Substitutions in a minibinder against a Streptomyces DUF2690 protein

The starting design was a 67-residue minibinder that rested two helices and a C-terminal tail against its target, a DUF2690 domain-containing protein from Streptomyces. All structures and binding outcomes here were predictions, with no experimental measurements behind them.

Target sequence: MHGCTGPGCDGLAPGALGCDRADAVVTLAEHRTEEGRRVQVRYGRDCRALWARASGLRAGDRFALRLPGAPARTAGPVGEEEAAGYLATLMTGVSGPDAAAGATACLLPVHGPEECAPVR

Starting design: QNFRYMIDYLRREYRELVRRGKLSPEQKRLYRRLIEEYEETGKIDFADLREYLRSLGGQLQYSRNYQ

This is the structural model for those sequences.
């Protein structure tokens, strides 16, 4: 079950709308830093939407989904309690999985350079 | 079919927002309406869900994913 599709998912949370169920979600790209931060591009097949997912963050970190032609979806800064958990940006709806080409999920640490996972 | 995954997610997010003091009485009412409907019917009214989520606009920084 899912609560939105395509453009109807824009700016809404993936978990709240059932887009991130294990049987409905695909990870299209991933990056892990030496310090244990992780960021992914996620695609919900039922919802036809993209978001970034991150874990291993530190307090103050941000992360983002970027897709050419769409608003960036940025999450954070995260607090200490949230930092070690699994976090997601809000969604960008797309027409289908081919529209994920060029999508990038980026870690924006409070200290240090941005590191990104582009979809190939 | 089974809305439990979505309700469990909404409950976790709500607890975090309450703990941070980020919710108005109106936002709490919108949340309670969703939860009461689910507890009574086993279903989520998606129009009400979208209304609640939009009310959280600038306060909702990210969503937690558990797998």
């Amino acid at each position: 079950m899912h609560g939105c599709t395509g453009p109807g998912c824009d700016g809404l949370a993936p978990g709240a709308l059932g887009c991130d169920r294990a049987d409905a979600v695909v990870t299209l790209a991933e990056h892990r830093t030496e310090e244990g931060r992780r960021v992914q591009v996620r695609y919900g097949r039922d919802c036809r939407a993209l978001w970034a997912r991150a874990s291993g963050l530190r307090a103050g970190d941000r992360f983002a989904l970027r897709l050419p032609g769409a608003p960036a979806r940025t999450a954070g800064p995260v607090g200490e309690e949230e930092a070690a958990g699994y976090l997601a940006t809000l969604m960008t709806g797309v027409s289908g999985p081919d529209a994920a080409a060029g999508a990038t999920a980026c870690l924006l640490p409070v200290h240090g350079p941005e590191e990104c996972a582009p979809v190939r | 079919q089974n809305f439990r995954y979505m309700i469990d997610y909404l409950r976790r997010e709500y607890r975090e927002l309450v703990r941070r003091g980020k919710l108005s009485p109106e936002q709490k009412r919108l949340y309670r309406r969703l939860i009461e409907e689910y507890e009574e019917t086993g279903k989520i009214d998606f129009a009400d869900l979208r209304e609640y989520l939009r009310s959280l606009g600038g306060q909702l920084q990210y969503s937690r994913n558990y797998q």

Along the binder's first helix, Phe3, Met6 and Tyr9 lay against target Met1 and the stretch from Gly15 to Leu17. Binder Tyr5 hydrogen-bonded to target Asp20, while binder Arg19 and Arg20 formed salt bridges with target Glu81 and Glu82. The third helix covered the target's N-terminus, Leu12, Ala16 and Leu17. In the tail, Tyr62 and Asn65 met target Leu87 and Tyr86. Each round altered the best binder so far, called the parent sequence, and was judged against it.

Round 1 tried Asn65Ser + Gln67Asn in the tail, where Asn65 leaned on target Tyr86 and Gln67 grazed target Arg42 and Arg53. The design ranked far higher and became the parent sequence. Ser65 hydrogen-bonded to target Arg53 and paired backbone to backbone with Tyr86. Asn67 bonded to the backbone of target Asp20 and, through its own backbone, to both arginines. The shorter side chains probably let the tail settle closer, though their contributions could not be separated.

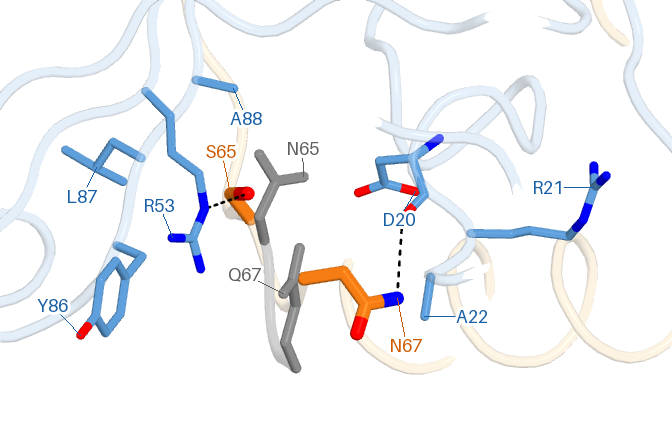
Asn65Ser + Gln67Asn beside target Asp20, Arg53 and Tyr86, with old side chains gray, new ones orange and target residues blue. Dashes in these pictures mark polar contacts in a single prediction; some don't hold up in repeat predictions, and the text doesn't count them.

Round 2 made Tyr5Phe + Arg50Ala. Tyr5 lay on target Gly18, Asp20 and Arg21, hydrogen-bonding to the aspartate, and Arg50 bonded to the backbone of target Gly3. The pair was predicted to impair binding severely. The model could not place this binder reliably, so its contacts were unknown, but removing two hydrogen-bonding groups was a plausible cause.

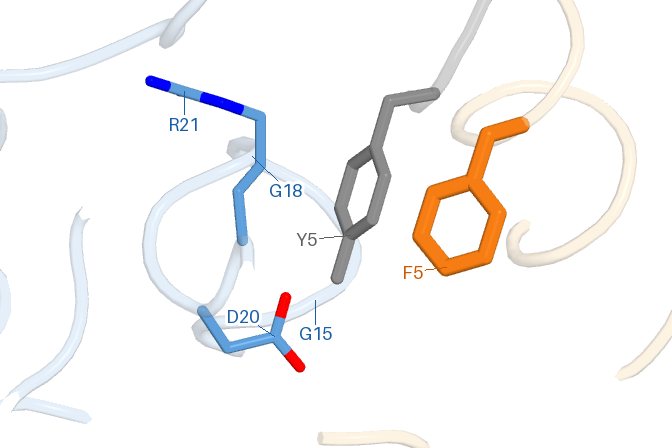
Tyr5Phe with target Gly18, Asp20 and Arg21.

In round 3, Phe3Arg + Tyr9Trp replaced first-helix rings that touched target Met1 and target Gly15 and Ala16, respectively. The result ranked far lower. Arg3 found no lasting partner, while Trp9 kept the tyrosine's contacts and added target Ala13. Losing nonpolar cover for Met1 may have hurt, as may the bulk of tryptophan.

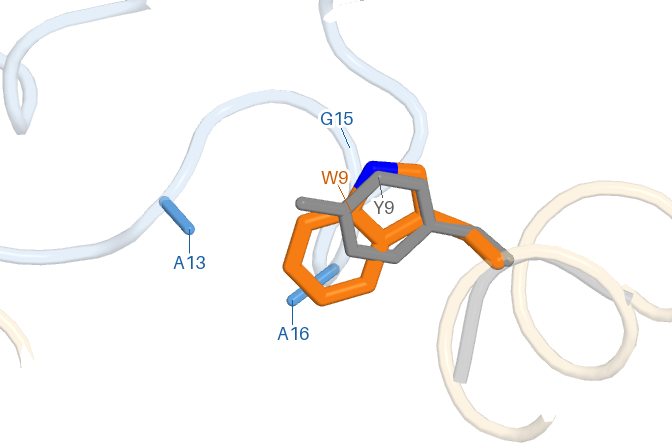
Tyr9Trp with target Ala13, Gly15 and Ala16.

Round 4 introduced Asn2Asp + Arg20Lys. Asn2 only brushed target Met1, and Arg20 bridged target Glu81 and Glu82. This design was expected to be a stronger binder and became the parent sequence. Asp2 still only brushed Met1, and Lys20 kept just the bridge to Glu82, so the contacts did not explain the gain. Aspartate often stabilizes the start of a helix, which may have helped.

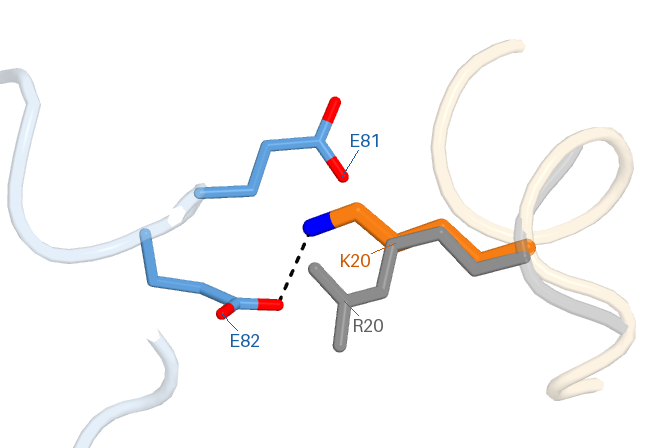
Arg20Lys with target Glu81 and Glu82.

Round 5 tested Tyr5Lys + Lys22Asn, changing the tyrosine bonded to target Asp20 and a loop residue with no regular target contact. The variant ranked lower. Neither new residue held on to the target. Lysine could in principle pair with aspartate, but its flexible chain apparently made a poor replacement for a ring carrying a hydroxyl.

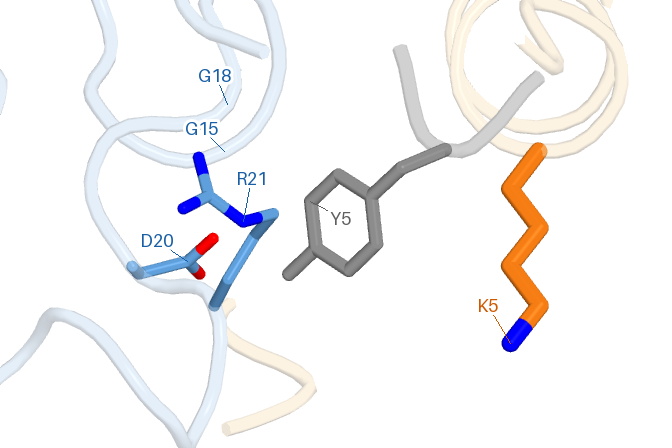
Tyr5Lys near target Gly18, Asp20 and Arg21.

Arg64Lys + Ser65Asp followed in round 6. Arg64 hydrogen-bonded to the backbone of target Glu82, and Ser65 engaged target Arg53, Tyr86 and Leu87. By the model, the variant was much less likely to bind. Lys64 lost the bond to Glu82. Asp65 gained salt bridges with target Arg42 and Arg53 and a hydrogen bond to Trp51, but sat near the like charge of target Asp20. Binder Tyr62 also slipped off target Ala75 and Gly76. Repulsion and a disturbed tail may have outweighed the new bonds.

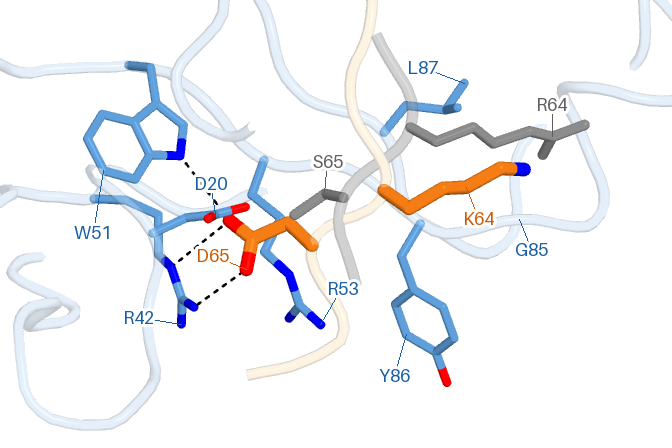
Arg64Lys + Ser65Asp among target Asp20, Arg42, Trp51, Arg53 and Tyr86.

Round 7 made Met6Val + Arg50Met. Met6 spanned target Met1, His2, Leu17 and Gly18, whereas Arg50 in this parent only skimmed target Gly3 and Leu12. The ranking was essentially unchanged, and the parent sequence stayed. Val6 touched target Met1 and Ala16, and Met50 rested on target Leu12, suggesting that one set of nonpolar contacts had been traded for a comparable one.

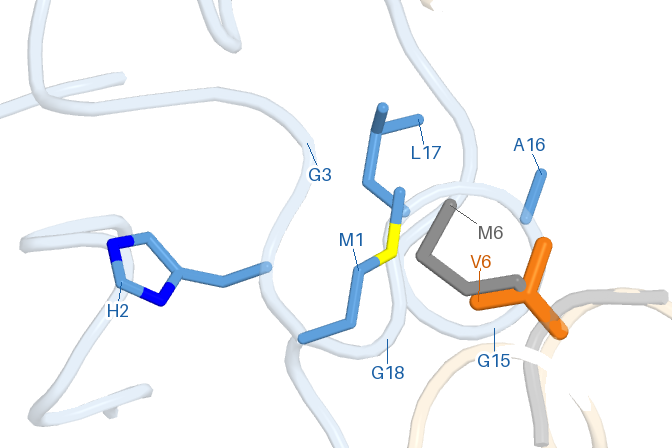
Met6Val with target Met1, His2, Ala16, Leu17 and Gly18.

Round 8 combined Tyr5Leu + Arg54Lys. Tyr5 sat on target Asp20 and its neighbors, while Arg54 lay on target Leu12 and bonded to the backbone of Asp10. The modelled interface deteriorated sharply. Leu5 made no consistent contact and Lys54 hardly reached Leu12, so each helix had probably lost an anchor.

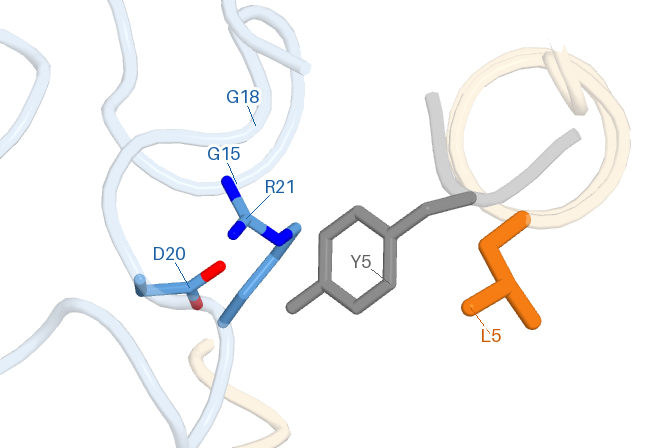
Tyr5Leu beside target Gly18, Asp20 and Arg21.

Round 9 tried Arg50Phe + Leu60Met + Asn67Gln. Arg50 lightly touched target Gly3 and Leu12, Leu60 grazed target Leu90, and Asn67 bonded to the backbone of target Asp20. The design was expected to be a weaker binder. Phe50 settled on target Leu12 and Leu17 and Met60 remained marginal, but Gln67 lost the bond to Asp20. Glutamine's extra methylene may have carried its amide out of position.

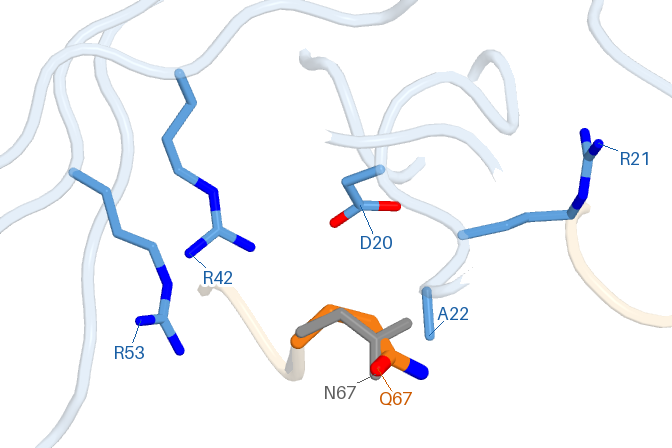
Asn67Gln with target Asp20, Arg42 and Arg53.

In round 10, Tyr5Trp + Arg19Tyr changed the hydrogen-bond partner of target Asp20 and the salt-bridge partner of target Glu81. It ranked lower than the parent sequence. Trp5 merely brushed target Gly15, and Tyr19 had no stable contact. Binder Phe46 and Leu49 gained packing, seemingly too little to repay the lost polar interactions.

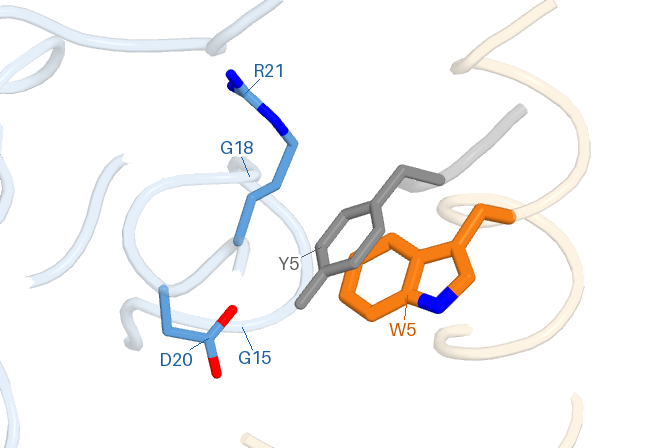
Tyr5Trp with target Gly15, Asp20 and Arg21.

Round 11 introduced Phe46Thr + Leu60Phe + Tyr66Arg. Phe46 lay against target Gly3, while Leu60 had only glancing contact with target Leu90, as did Tyr66 with target Asp20 and Arg53. The set was predicted to impair binding. Thr46 scarcely reached Gly3, the other two stayed peripheral, and binder Asn67 lost its packing against Asp20. Threonine was perhaps too small to cover the target's N-terminus.

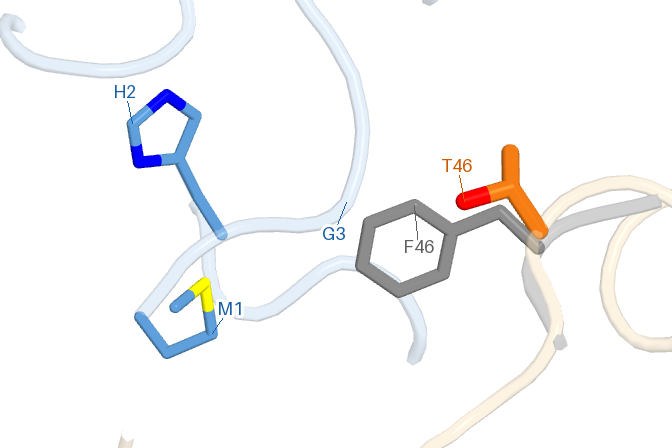
Phe46Thr with target Met1, His2 and Gly3.

Round 12 tested Lys20Ala + Gly57Asp + Arg64Leu. Lys20 and Arg64 both held target Glu82, by its side chain and backbone respectively, while Gly57 had no regular partner. A much weaker binder was expected. Both holds disappeared, although binder Tyr62 picked up a hydrogen bond to Glu82, and Asp57 only skimmed target Gly11 and Leu90. Removing two positive charges beside an acidic loop was a likely cost, and the binder's own loop may have missed its flexible glycine.

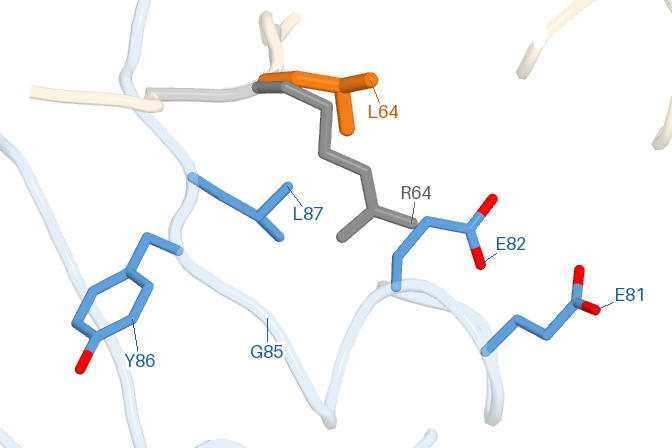
Arg64Leu with target Glu81, Glu82, Tyr86 and Leu87.

Round 13 made Tyr5Ala + Tyr62Leu. The first tyrosine bonded to target Asp20, and the second lay across target Ala75, Gly76, Glu82 and Leu87. The design ranked far lower. Ala5 lost hold of the target, whereas Leu62 kept most of the old contacts, exchanging Gly76 for target Phe63. That pattern pointed toward position 5 without clearing Leu62.

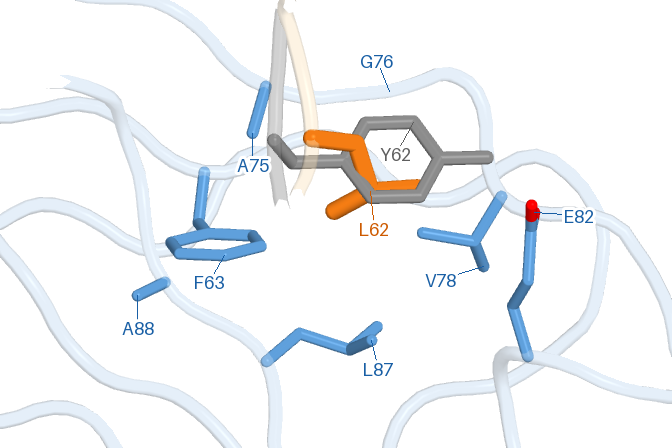
Tyr62Leu among target Phe63, Ala75, Gly76, Glu82 and Leu87.

Lys22His + Tyr66Asp came in round 14. Lys22 had no lasting contact, and Tyr66 grazed target Asp20 and Arg53. The model rated the variant less likely to bind. His22 stayed free, Asp66 only brushed Arg53, and binder Ser65 shifted its packing from target Tyr86 to Ala88. These small changes offered no clear explanation.

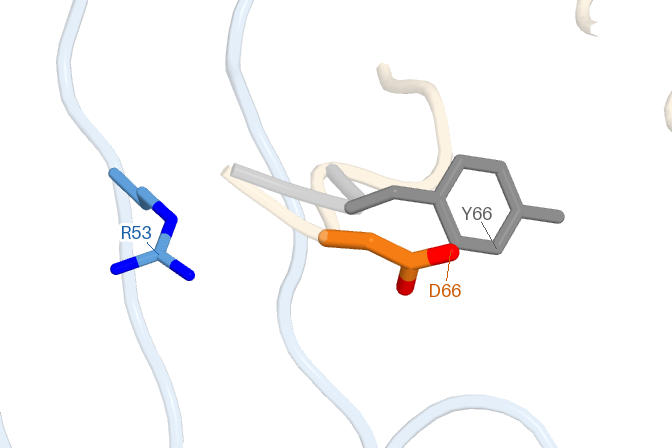
Tyr66Asp beside target Arg53.

Round 15 paired Tyr5Phe + Gln61Ile. Tyr5 offered its hydroxyl to target Asp20, and Gln61 loosely bordered the target strands around Thr74 and Thr89. The modelled interface deteriorated. Ile61 gained contact with target Gly76, but Phe5 made no persistent contact despite keeping the ring. This suggested that the hydroxyl's bond was what held the ring in place.

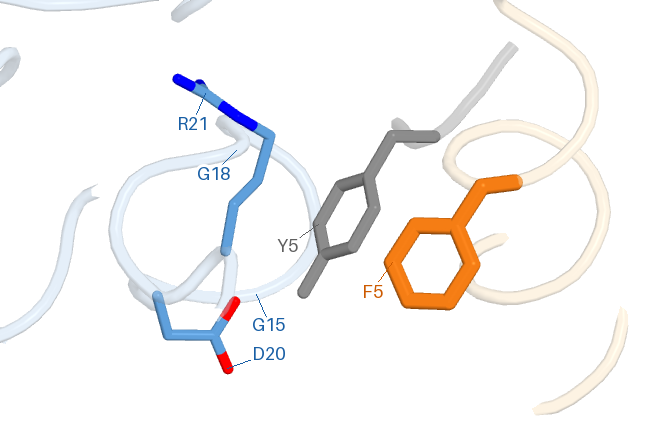
Tyr5Phe near target Gly15, Gly18, Asp20 and Arg21.

In round 16, Leu53Tyr + Gln61Glu replaced a leucine seated on target Ala16 and Leu17 and the same loosely placed glutamine. Binding was predicted to be greatly impaired. Tyr53 touched target Leu12, Ala13 and Ala16 but left Leu17, and Glu61 made only faint contacts. A large polar ring may have fitted this nonpolar patch poorly, or the unpaired charge may have been costly.

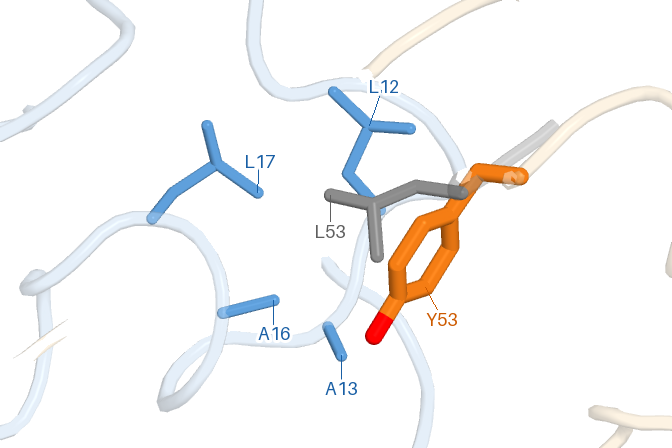
Leu53Tyr with target Leu12, Ala13, Ala16 and Leu17.

Round 17 tried Tyr9Phe + Leu49Val + Leu60Ile. Tyr9 rested on target Gly15 and Ala16, Leu49 skimmed target Ala16 and Leu17, and Leu60 grazed target Leu90. The set was predicted to improve binding and gave the new parent sequence. Phe9 added target Ala13, Val49 sat against Leu17, and Ile60 remained marginal. Binder Asp2 also gained a hydrogen bond to the backbone of target Met1. The helices may have fitted the nonpolar patch more snugly, though no single substitution could be credited.

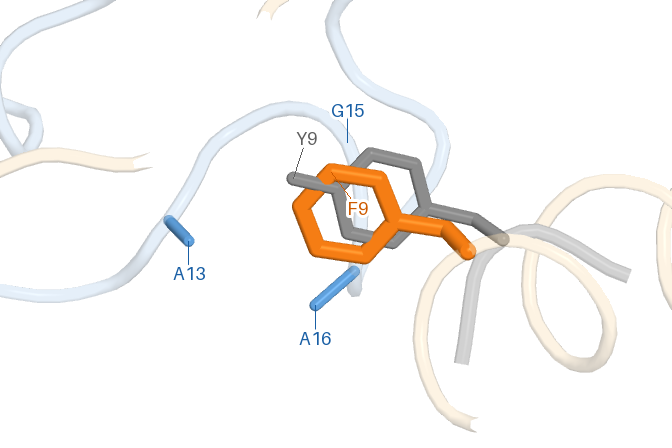
Tyr9Phe with target Ala13, Gly15 and Ala16.

Round 18 made Met6Ile + Arg11Lys. Met6 touched target Met1, Ala16, Leu17 and Gly18, and Arg11 had no regular partner. The variant ranked about the same, so the parent sequence was retained. Ile6 kept Ala16 and Gly18, Lys11 stayed free, and binder Asp2 lost its bond to Met1. New packing of binder Phe46 against Leu17 may have compensated.

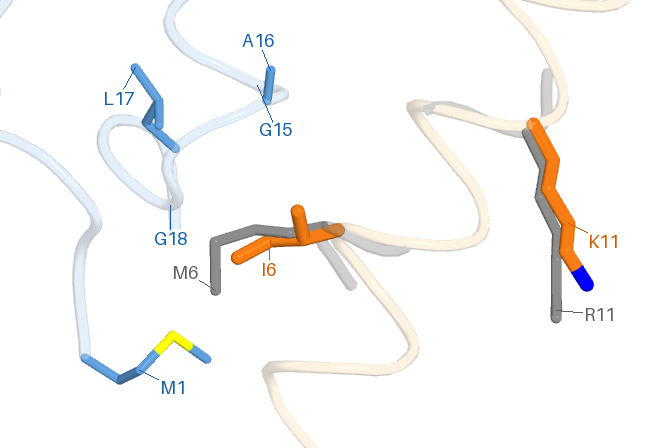
Met6Ile + Arg11Lys with target Met1, Ala16, Leu17 and Gly18.

The best design overall came from round 17 and ranked far higher than the start. It carried Asn2Asp + Tyr9Phe + Arg20Lys + Leu49Val + Leu60Ile + Asn65Ser + Gln67Asn.

Final design: QDFRYMIDFLRREYRELVRKGKLSPEQKRLYRRLIEEYEETGKIDFADVREYLRSLGGQIQYSRSYN

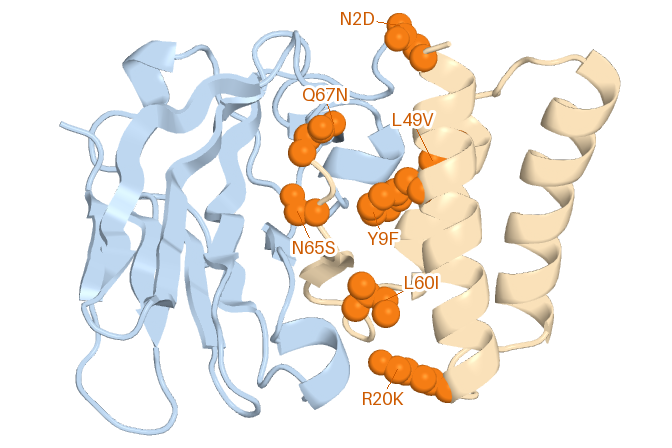
The final complex, with the target pale blue, the binder pale orange and side chains that differ from the start as orange spheres.

Because substitutions always came in groups, the target's preferences at single positions remained inferences. In the binder's tail, the predictions favored short, neutral, polar side chains: Ser65 and Asn67 together brought the largest gain, hydrogen-bonding with target Asp20, Arg42, Arg53 and Tyr86. They also favored tyrosine at binder position 5, where every design with a replacement ranked lower, even with phenylalanine.

Over the target's N-terminus and its patch from Leu12 to Leu17, the predictions favored nonpolar binder residues: phenylalanine at 3, 9 and 46, valine at 49 and leucine at 53, with Arg54 bonding to target backbone at the edge. Position 6 accepted methionine, valine or isoleucine. Near target Glu81 and Glu82, they favored keeping binder Tyr62 and positive side chains at 19, 20 and 64, although the Lys20 salt bridge was absent from the final model.

The choices to avoid, by the predictions, were acidic side chains at binder positions 61, 65 and 66, bulkier residues at 9 and 53, a charge at 3 or a small residue at 46, and lysine in place of the backbone-binding arginines at 54 and 64.